Client: An arginine in one of the target's loops meets two aspartates and several other residues of my nanobody. The target is a NUDIX domain-containing protein from Corynebacterium ammoniagenes.

Target: MKHRIVLAVIVRDDRVLLGHRAPTRAWYANCWDVIGGHIELGESSERALVRECHEELGITVQRYQPVPVTLSDAEIEPSAFPVTQWEGEIRNMAPEEHDALRWFGPEDLGQLHLADPVYVDWLQGLLKHFQG

Starting nanobody: DVQLVESGGGSVQAGGSLRLSCAASGRTDGINVTAWFRQAPGKEREFVVAIDTDNGRTSYADSVKGRFTISVDNAKDTVYLQMNSLKPEDTAVYYCAAQVYDEDDDSLDLYWGLGTQVTVSS

Predicted starting complex, target first:
Amino acid sequence: MKHRIVLAVIVRDDRVLLGHRAPTRAWYANCWDVIGGHIELGESSERALVRECHEELGITVQRYQPVPVTLSDAEIEPSAFPVTQWEGEIRNMAPEEHDALRWFGPEDLGQLHLADPVYVDWLQGLLKHFQG
Amino acid sequence: DVQLVESGGGSVQAGGSLRLSCAASGRTDGINVTAWFRQAPGKEREFVVAIDTDNGRTSYADSVKGRFTISVDNAKDTVYLQMNSLKPEDTAVYYCAAQVYDEDDDSLDLYWGLGTQVTVSS
């Protein structure tokens, strides 16, 4: 069975929030990744989005929409949601998962060591869409 | 930038209590989350608890819920970990970590203390 994950694409001021995966993570350690986590058994992807953003960032998401994405790892089944509005101040409430959180503009993405190389073009496209 | 000094570690018998302190100094105005981790000999470092030092919201690892309590004294830039009902498996070096906002990079980065030893004997 594929690994079901949710991806929270947190967007602010033409930038996306990424987390630097802690060196002790089993998968994709020491790279920048989109905020997210596993969708639990019996949990919808929207519930997982709300839960992961609250647990990892300390925020309550308010405005989000589903978007398609296909990742390089065929064993991963992602459900992706740009998030453009939330309540609360972003905090790193899961420091065991990420040792840093940082905002990146579209011009920065191609220089990063990302958990999946498809993220460069994908995130740049999402950021352009939300520019208006 | 930020220095973290843990204290309050020591030896105690199972069922006992200890209170750890994490005192922050330097550029402490950027600290918004403080956490405790622990590392037992031969094991990977594991998460214990985190607290948002502005609003007091907490997140505990399941293994310590109901036994450990984190609190903050913002006037002293100090975070406390009250550890009750201690078990031999709580034996570890306990590390304080602080999430600090870096306005130059628009990032939230972790800073670590040097750790304090807690030993729980049966």
């Amino acid at each position: 069975m594929k690994h079901r994950i949710v991806l929270a694409v947190i967007v602010r001021d033409d930038r996306v929030l990424l987390g630097h995966r802690a060196p002790t993570r089993a998968w994709y350690a020491n790279c920048w990744d989109v905020i997210g986590g596993h969708i639990e058994l019996g949990e919808s992807s929207e519930r997982a989005l709300v839960r992961e953003c609250h647990e990892e960032l300390g925020i309550t998401v308010q405005r989000y929409q589903p978007v398609p994405v296909t990742l390089s790892d065929a064993e991963i089944e992602p459900s992706a949601f740009p998030v453009t509005q939330w309540e609360g101040e972003i905090r790193n409430m899961a420091p065991e998962e990420h040792d840093a959180l940082r905002w990146f503009g579209p011009e920065d993405l191609g220089q990063l060591h990302l958990a999946d190389p498809v993220y460069v073009d994908w995130l740049q496209g999402l950021l352009k869409h939300f520019q208006g | 930038d930020v220095q973290l000094v843990e204290s309050g570690g020591g030896s105690v018998q199972a069922g006992g209590s200890l209170r750890l302190s994490c005192a922050a100094s330097g550029r402490t105005d950027g600290i918004n989350v403080t956490a405790w981790f622990r590392q037992a000999p031969g094991k990977e470092r594991e998460f214990v608890v985190a607290i948002d030092t502005d609003n007091g919201r907490t997140s505990y690892a399941d293994s310590v819920k109901g036994r450990f309590t984190i609190s903050v004294d913002n006037a002293k830039d100090t975070v406390y970990l009250q550890m009750n009902s201690l078990k031999p498996e709580d034996t570890a070096v306990y590390y304080c970590a602080a999430q600090v906002y870096d306005e130059d990079d628009d990032s939230l980065d972790l800073y670590w203390g040097l750790g304090t030893q807690v030993t729980v004997s049966s």

Consultant: That is the target's Arg91, numbering each chain sequentially. No measurements back what follows; structures and binding outcomes are all predictions.

Client: The first round pairs D52S with L110Y. Would dropping it mean missing a better binder?

Consultant: No, predicted binding falls sharply, and no reliable pose emerges. In the starting design, binder Asp52 forms a salt bridge with target Arg91, while binder Leu110 rests against target Pro95 and Asp99. Losing the charge or adding bulk could each be responsible.

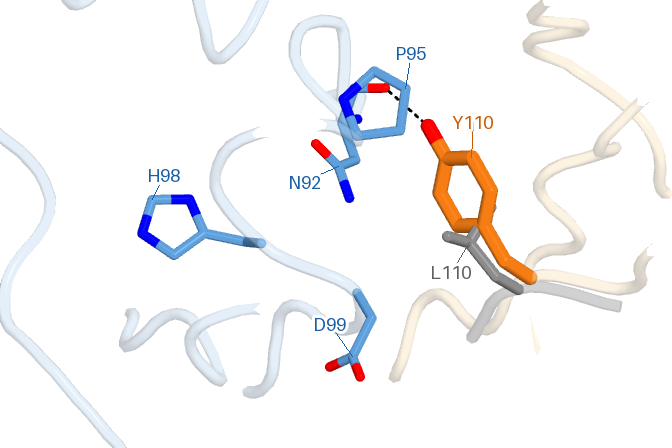
L110Y near target Pro95 and Asp99, with the old side chain gray, the new one orange and target residues blue. In every panel, a dashed line is a polar contact in that particular model; the text follows the consensus of the predictions, so the two can differ.

Client: Is binding better or worse after R57H and Q99K?

Consultant: Far worse, as predicted, with no trustworthy model of the complex. In CDR2, Arg57 originally lies against target His54; in CDR3, Gln99 hydrogen-bonds to target Asn92. Histidine has less reach than arginine, and lysine cannot accept hydrogen bonds as glutamine can, so either may matter.

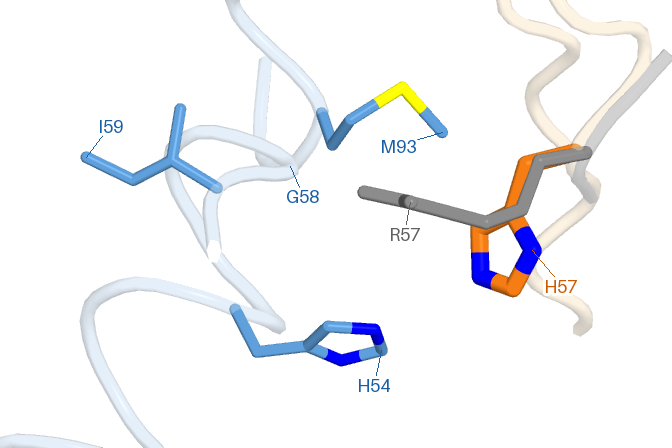
R57H, overlaid on the earlier pose, near target His54 and Met93.

Client: Can L108F with L110P out-bind the running best?

Consultant: Yes, by a large predicted margin, so both CDR3 edits carry forward. Phe108 gives up leucine's contact with target Arg91 but keeps nonpolar Ile90 and Leu101, including a backbone hydrogen bond to Leu101. Pro110 shifts from target Pro95 toward Ala100 and loses the backbone bond to target Asp99, whose backbone now bonds with binder Gln99. Proline may stiffen the loop helpfully, though the credit cannot be divided.

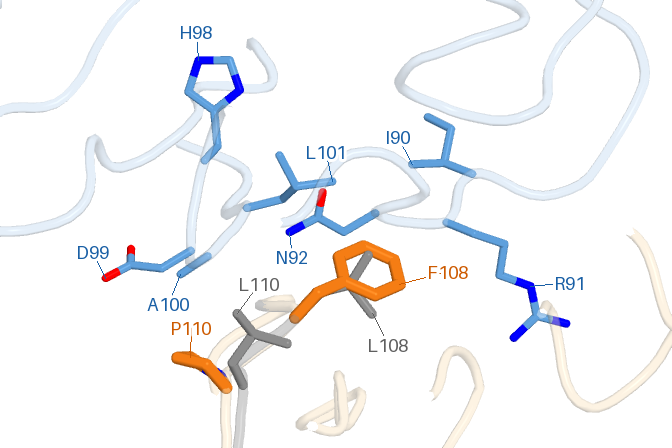
L108F and L110P near target Ile90, Asp99, Ala100 and Leu101.

Client: Would I miss anything by dropping F108L with P110K?

Consultant: No, expected binding plunges and the pose is uncertain. Leucine at 108 already docks in the starting design, so I suspect the flexible, charged lysine that replaces proline against target Asp99 and Ala100.

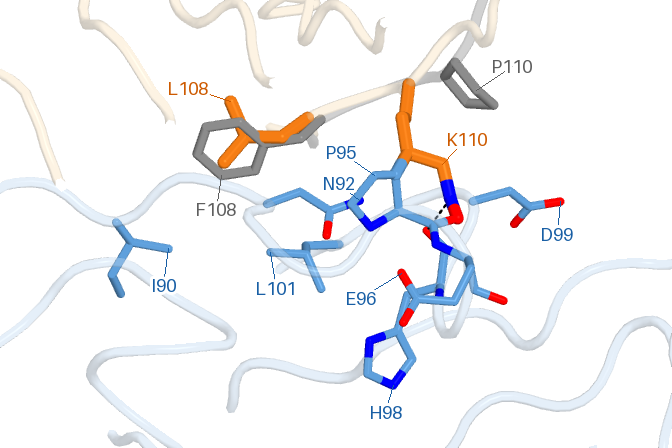
F108L and P110K near target Ile90, Asp99 and Leu101.

Client: Would the nanobody bind better or worse after A50V and D105S?

Consultant: Better, in the prediction, and both join the running best. In CDR2, Ala50 only grazes target Met93, whereas valine nestles against Met93 and Pro95, plausibly filling a nonpolar gap. Ser105, like the aspartate, merely brushes target Arg102. Binder Arg57 also gains a hydrogen bond to the backbone of target His54.

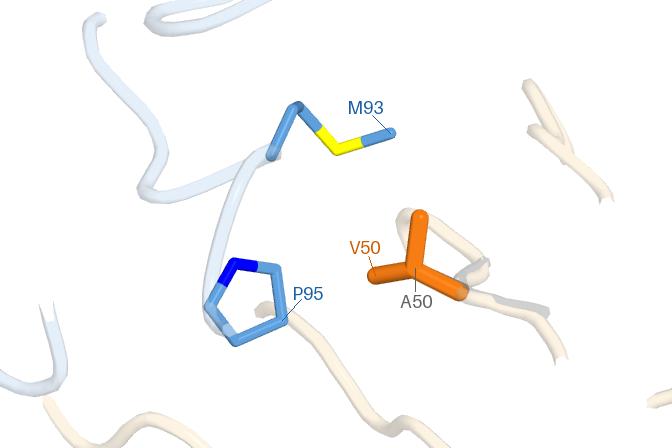
A50V beside target Met93 and Pro95.

Client: Can V33I with S107G beat that?

Consultant: No, it is predicted to bind less well. In CDR1, Ile33 keeps target Arg91 but loses valine's contact with Asn92. Gly107 has no side chain to lay against target Arg102 and may also loosen CDR3.

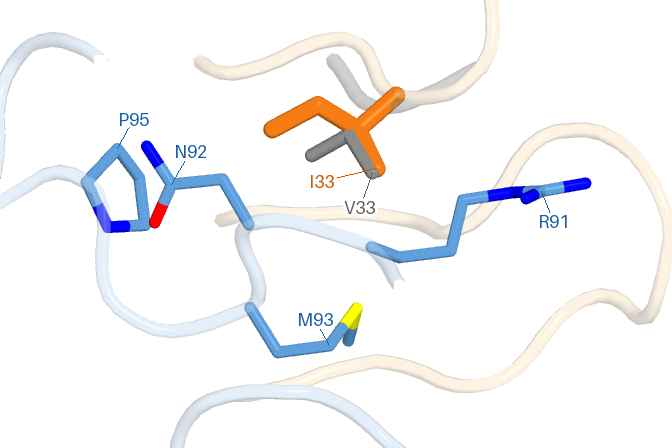
V33I near target Arg91 and Asn92.

Client: I'm tempted to drop Q99L with S107D. Would I lose a better binder?

Consultant: No, computed binding declines steeply. Asp107 gains a salt bridge with target Arg102, but Leu99, now against target Pro95, cannot make glutamine's hydrogen bonds to target Asn92 and Asp99. Binder Phe37 and Pro110 lose contacts too. The new charge pair seemingly cannot compensate.

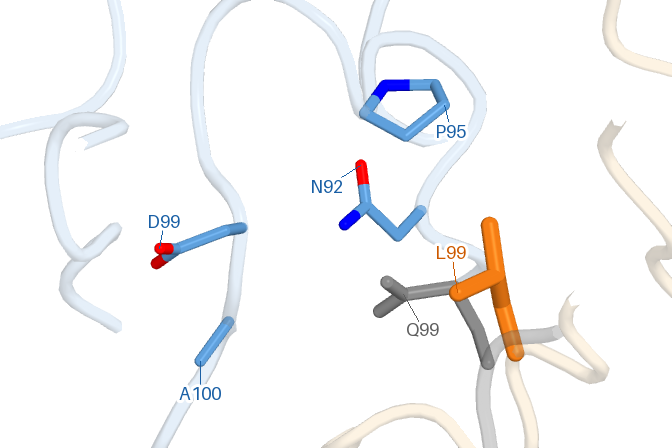
Q99L near target Asn92, Pro95 and Asp99.

Client: Better or worse after V50Y and S107T?

Consultant: Much worse, by prediction, with no dependable pose. Tyrosine may overfill valine's place against target Met93 and Pro95, although threonine's extra methyl beside target Arg102 could contribute.

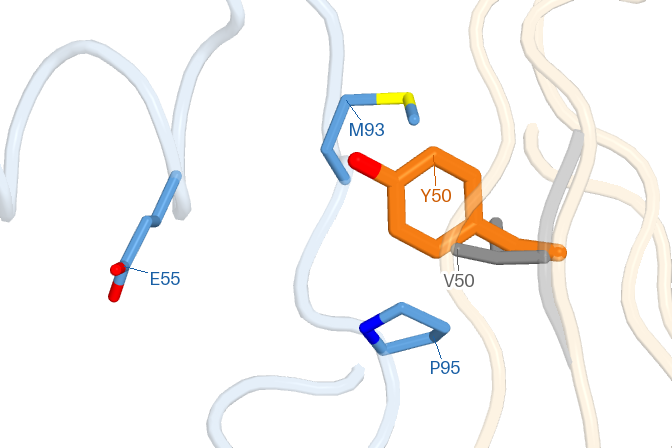
V50Y, overlaid on the earlier pose, near target Met93 and Pro95.

Client: Can S105A with S107D out-bind the running best?

Consultant: No, it falls far short in the prediction. Ala105 loses serine's light touch on target Arg102, and Asp107 meets that arginine without a salt bridge this time. Binder Arg57 and Gln99 each lose a hydrogen bond. Both Asp107 variants fare badly, suggesting that a nearby opposite charge is not enough.

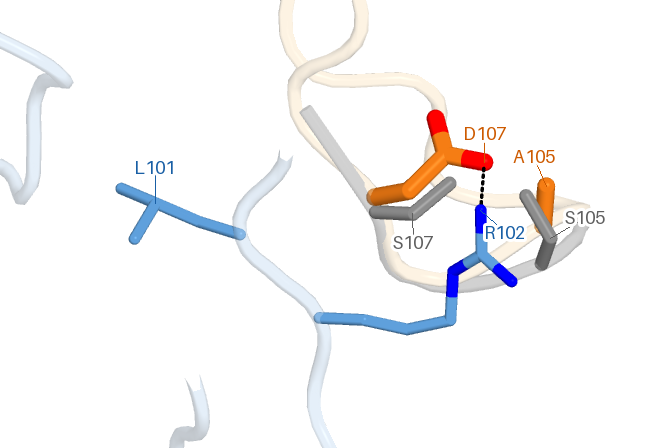
S107D and S105A near target Leu101 and Arg102.

Client: Would dropping G30S, N32G and T34M cost me a better binder?

Consultant: Yes, keep all three; predicted binding improves, making this the running best. Positions 30 and 34 make no lasting target contact before or after, and Gly32 touches target Arg91 less than asparagine does. The contacts don't explain the gain; CDR1's shape might.

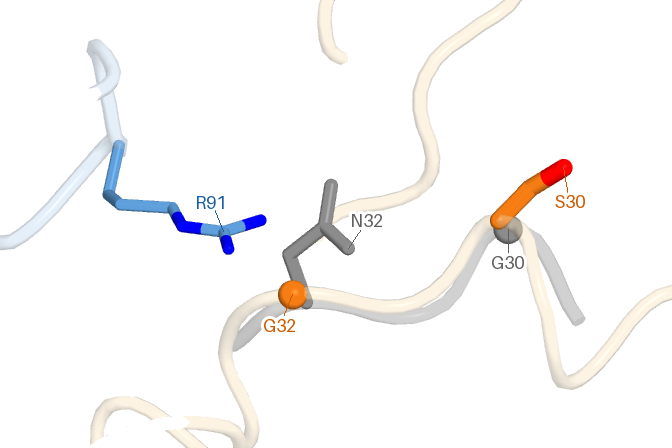
N32G and G30S with target Arg91.

Client: Is binding better or worse with V50Y and F108I?

Consultant: Far worse, the prediction says, and no convincing pose forms. Tyr50 again coincides with that result, strengthening the suspicion of crowding at target Met93 and Pro95. That obscures how branched isoleucine would suit phenylalanine's place on target Ile90 and Leu101.

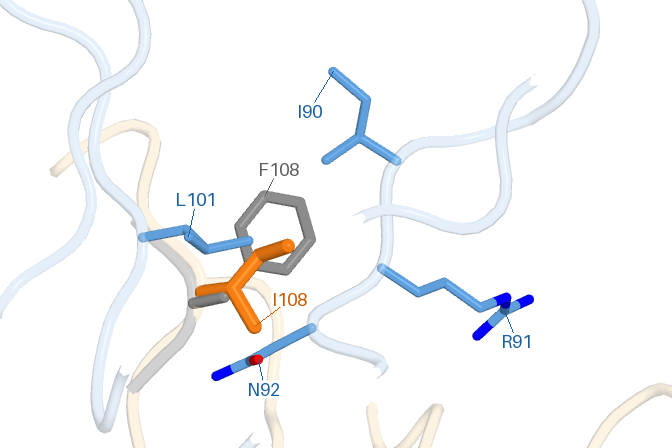
F108I near target Ile90 and Leu101.

Client: Can G32N, D106P and P110L together overtake the running best?

Consultant: No, they are predicted to trail far behind. Asn32 regains target Arg91 and Leu110 still meets target Asp99, though binder Gln99 loses its bond there. In CDR3, Pro106 forfeits aspartate's salt bridges to target Arg12 and Arg15 and its backbone hydrogen bond with Trp103. Lacking both charge and an amide hydrogen, this proline is my main suspect.

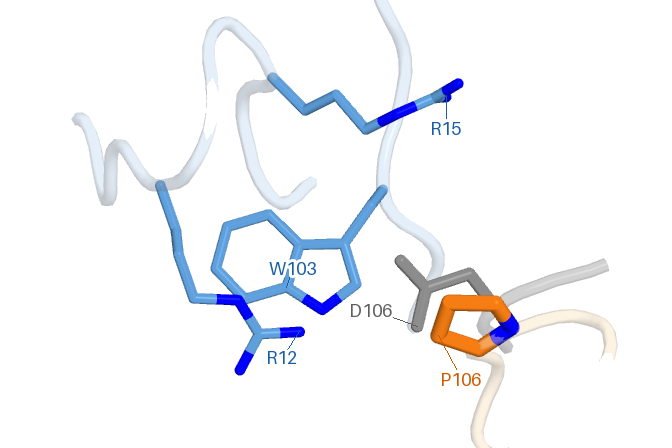
D106P near target Arg12, Arg15 and Trp103.

Client: If I drop G32Y with F108M, do I miss an improvement?

Consultant: No, modelled binding weakens greatly. Tyr32 leans on target Arg91 more than glycine does, and Met108 keeps phenylalanine's contacts while reaching target Trp103. Binder Asp109 gains a salt bridge with target Arg102, but binder Arg57 no longer lies against target His54. These mostly added contacts explain the decline poorly.

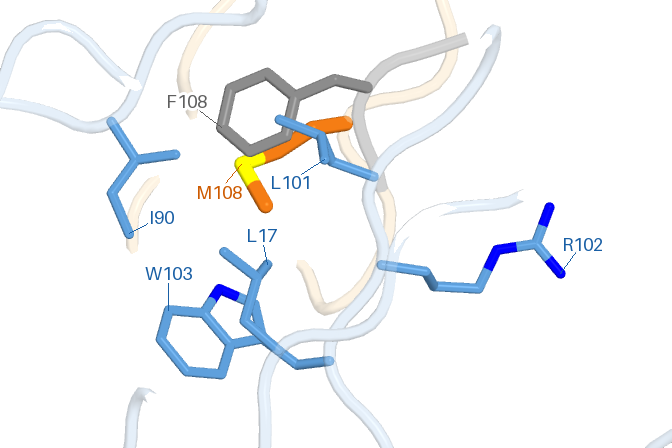
F108M near target Ile90, Leu101 and Trp103.

Client: Better or worse after R57Y and D109G?

Consultant: Worse, as computed. Tyr57 only skims target His54 and Met93, losing arginine's hydrogen bonds to His54, which probably need its long, flexible donor side chain. Position 109 stays marginal beside target Ala100, though glycine could loosen the loop.

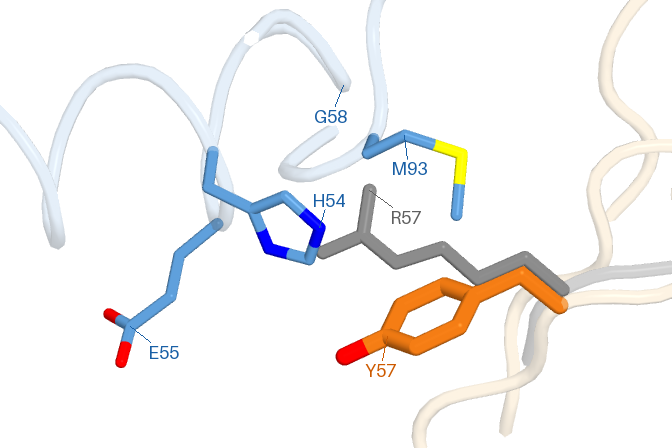
R57Y near target His54 and Met93.

Client: Can V50I, D54Y and F108Y out-bind the running best?

Consultant: No, predicted binding is weaker. Ile50 and Tyr108 keep their predecessors' contacts. In CDR2, Tyr54 removes a negative charge near target Glu89 but also sacrifices the salt bridge to target Arg91, likely a poor trade.

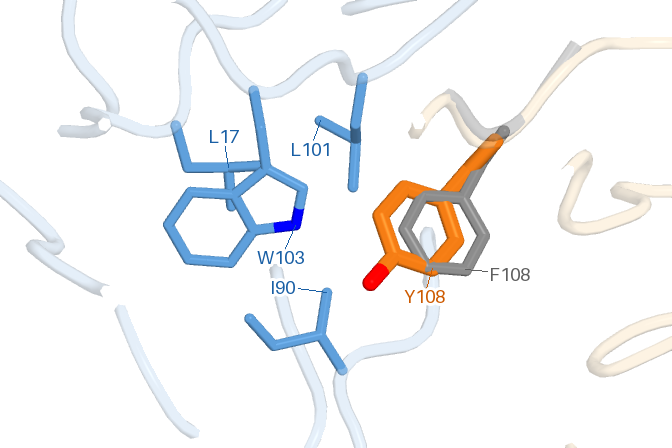
F108Y near target Ile90 and Leu101.

Client: Would dropping E103P, S105T and F108L mean missing a better binder?

Consultant: No, it is expected to bind about the same, so the running best stands. Binder position 103 stays clear of the target, Thr105 sits more closely on target Arg102, and Leu108 keeps target Ile90 and Leu101 while adding Arg91. Leucine thus seems acceptable, which points toward Pro110 in the earlier gain and Lys110 in the earlier decline.

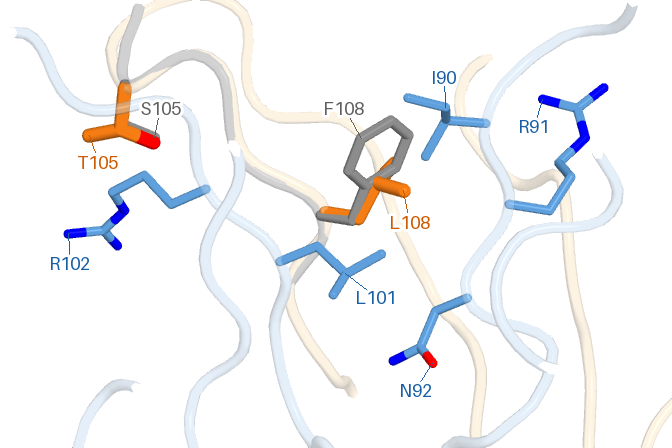
F108L and S105T near target Ile90, Arg91, Leu101 and Arg102.

Client: Which design is best overall?

Consultant: The one carrying G30S, N32G, T34M, A50V, D105S, L108F and L110P. Its modelled interface is confident, and its predicted binding is far better than the start's.

Final nanobody: DVQLVESGGGSVQAGGSLRLSCAASGRTDSIGVMAWFRQAPGKEREFVVVIDTDNGRTSYADSVKGRFTISVDNAKDTVYLQMNSLKPEDTAVYYCAAQVYDEDSDSFDPYWGLGTQVTVSS

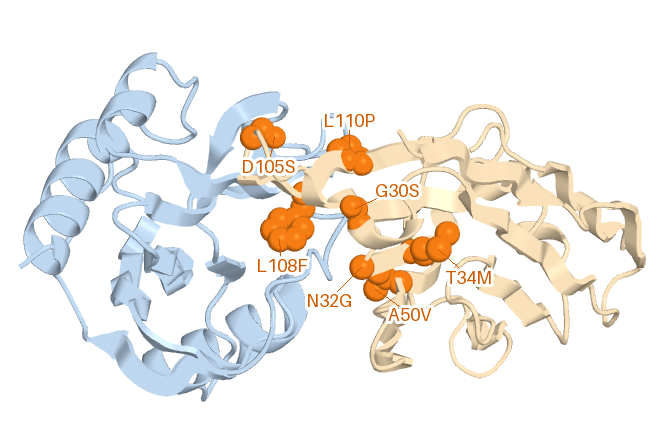
The final complex, with the target pale blue, the binder pale orange and side chains that differ from the start as orange spheres.

Client: What does this target want from a binder?

Consultant: The predictions favor aspartates at binder 52 and 54 for target Arg91, and at 106 for target Arg12 and Arg15. They favor hydrogen bonding from binder Arg57 to target His54 and from binder Gln99 to target Asn92 and Asp99, plus CDR3 backbone pairing with the target strand at Leu101 and Trp103.

For packing, they favor valine at binder 50 against target Met93 and Pro95, phenylalanine or leucine at 108 against target Ile90 and Leu101, proline at 110 and serine at 107. Framework Phe37 and Phe47 cover the target's Pro95 and Glu96 between them.

They disfavor tyrosine at 50, aspartate at 107, proline at 106, tyrosine or lysine at 110, and trading established polar bonds for extra contact. Since every round combines edits, each single-position preference remains an inference.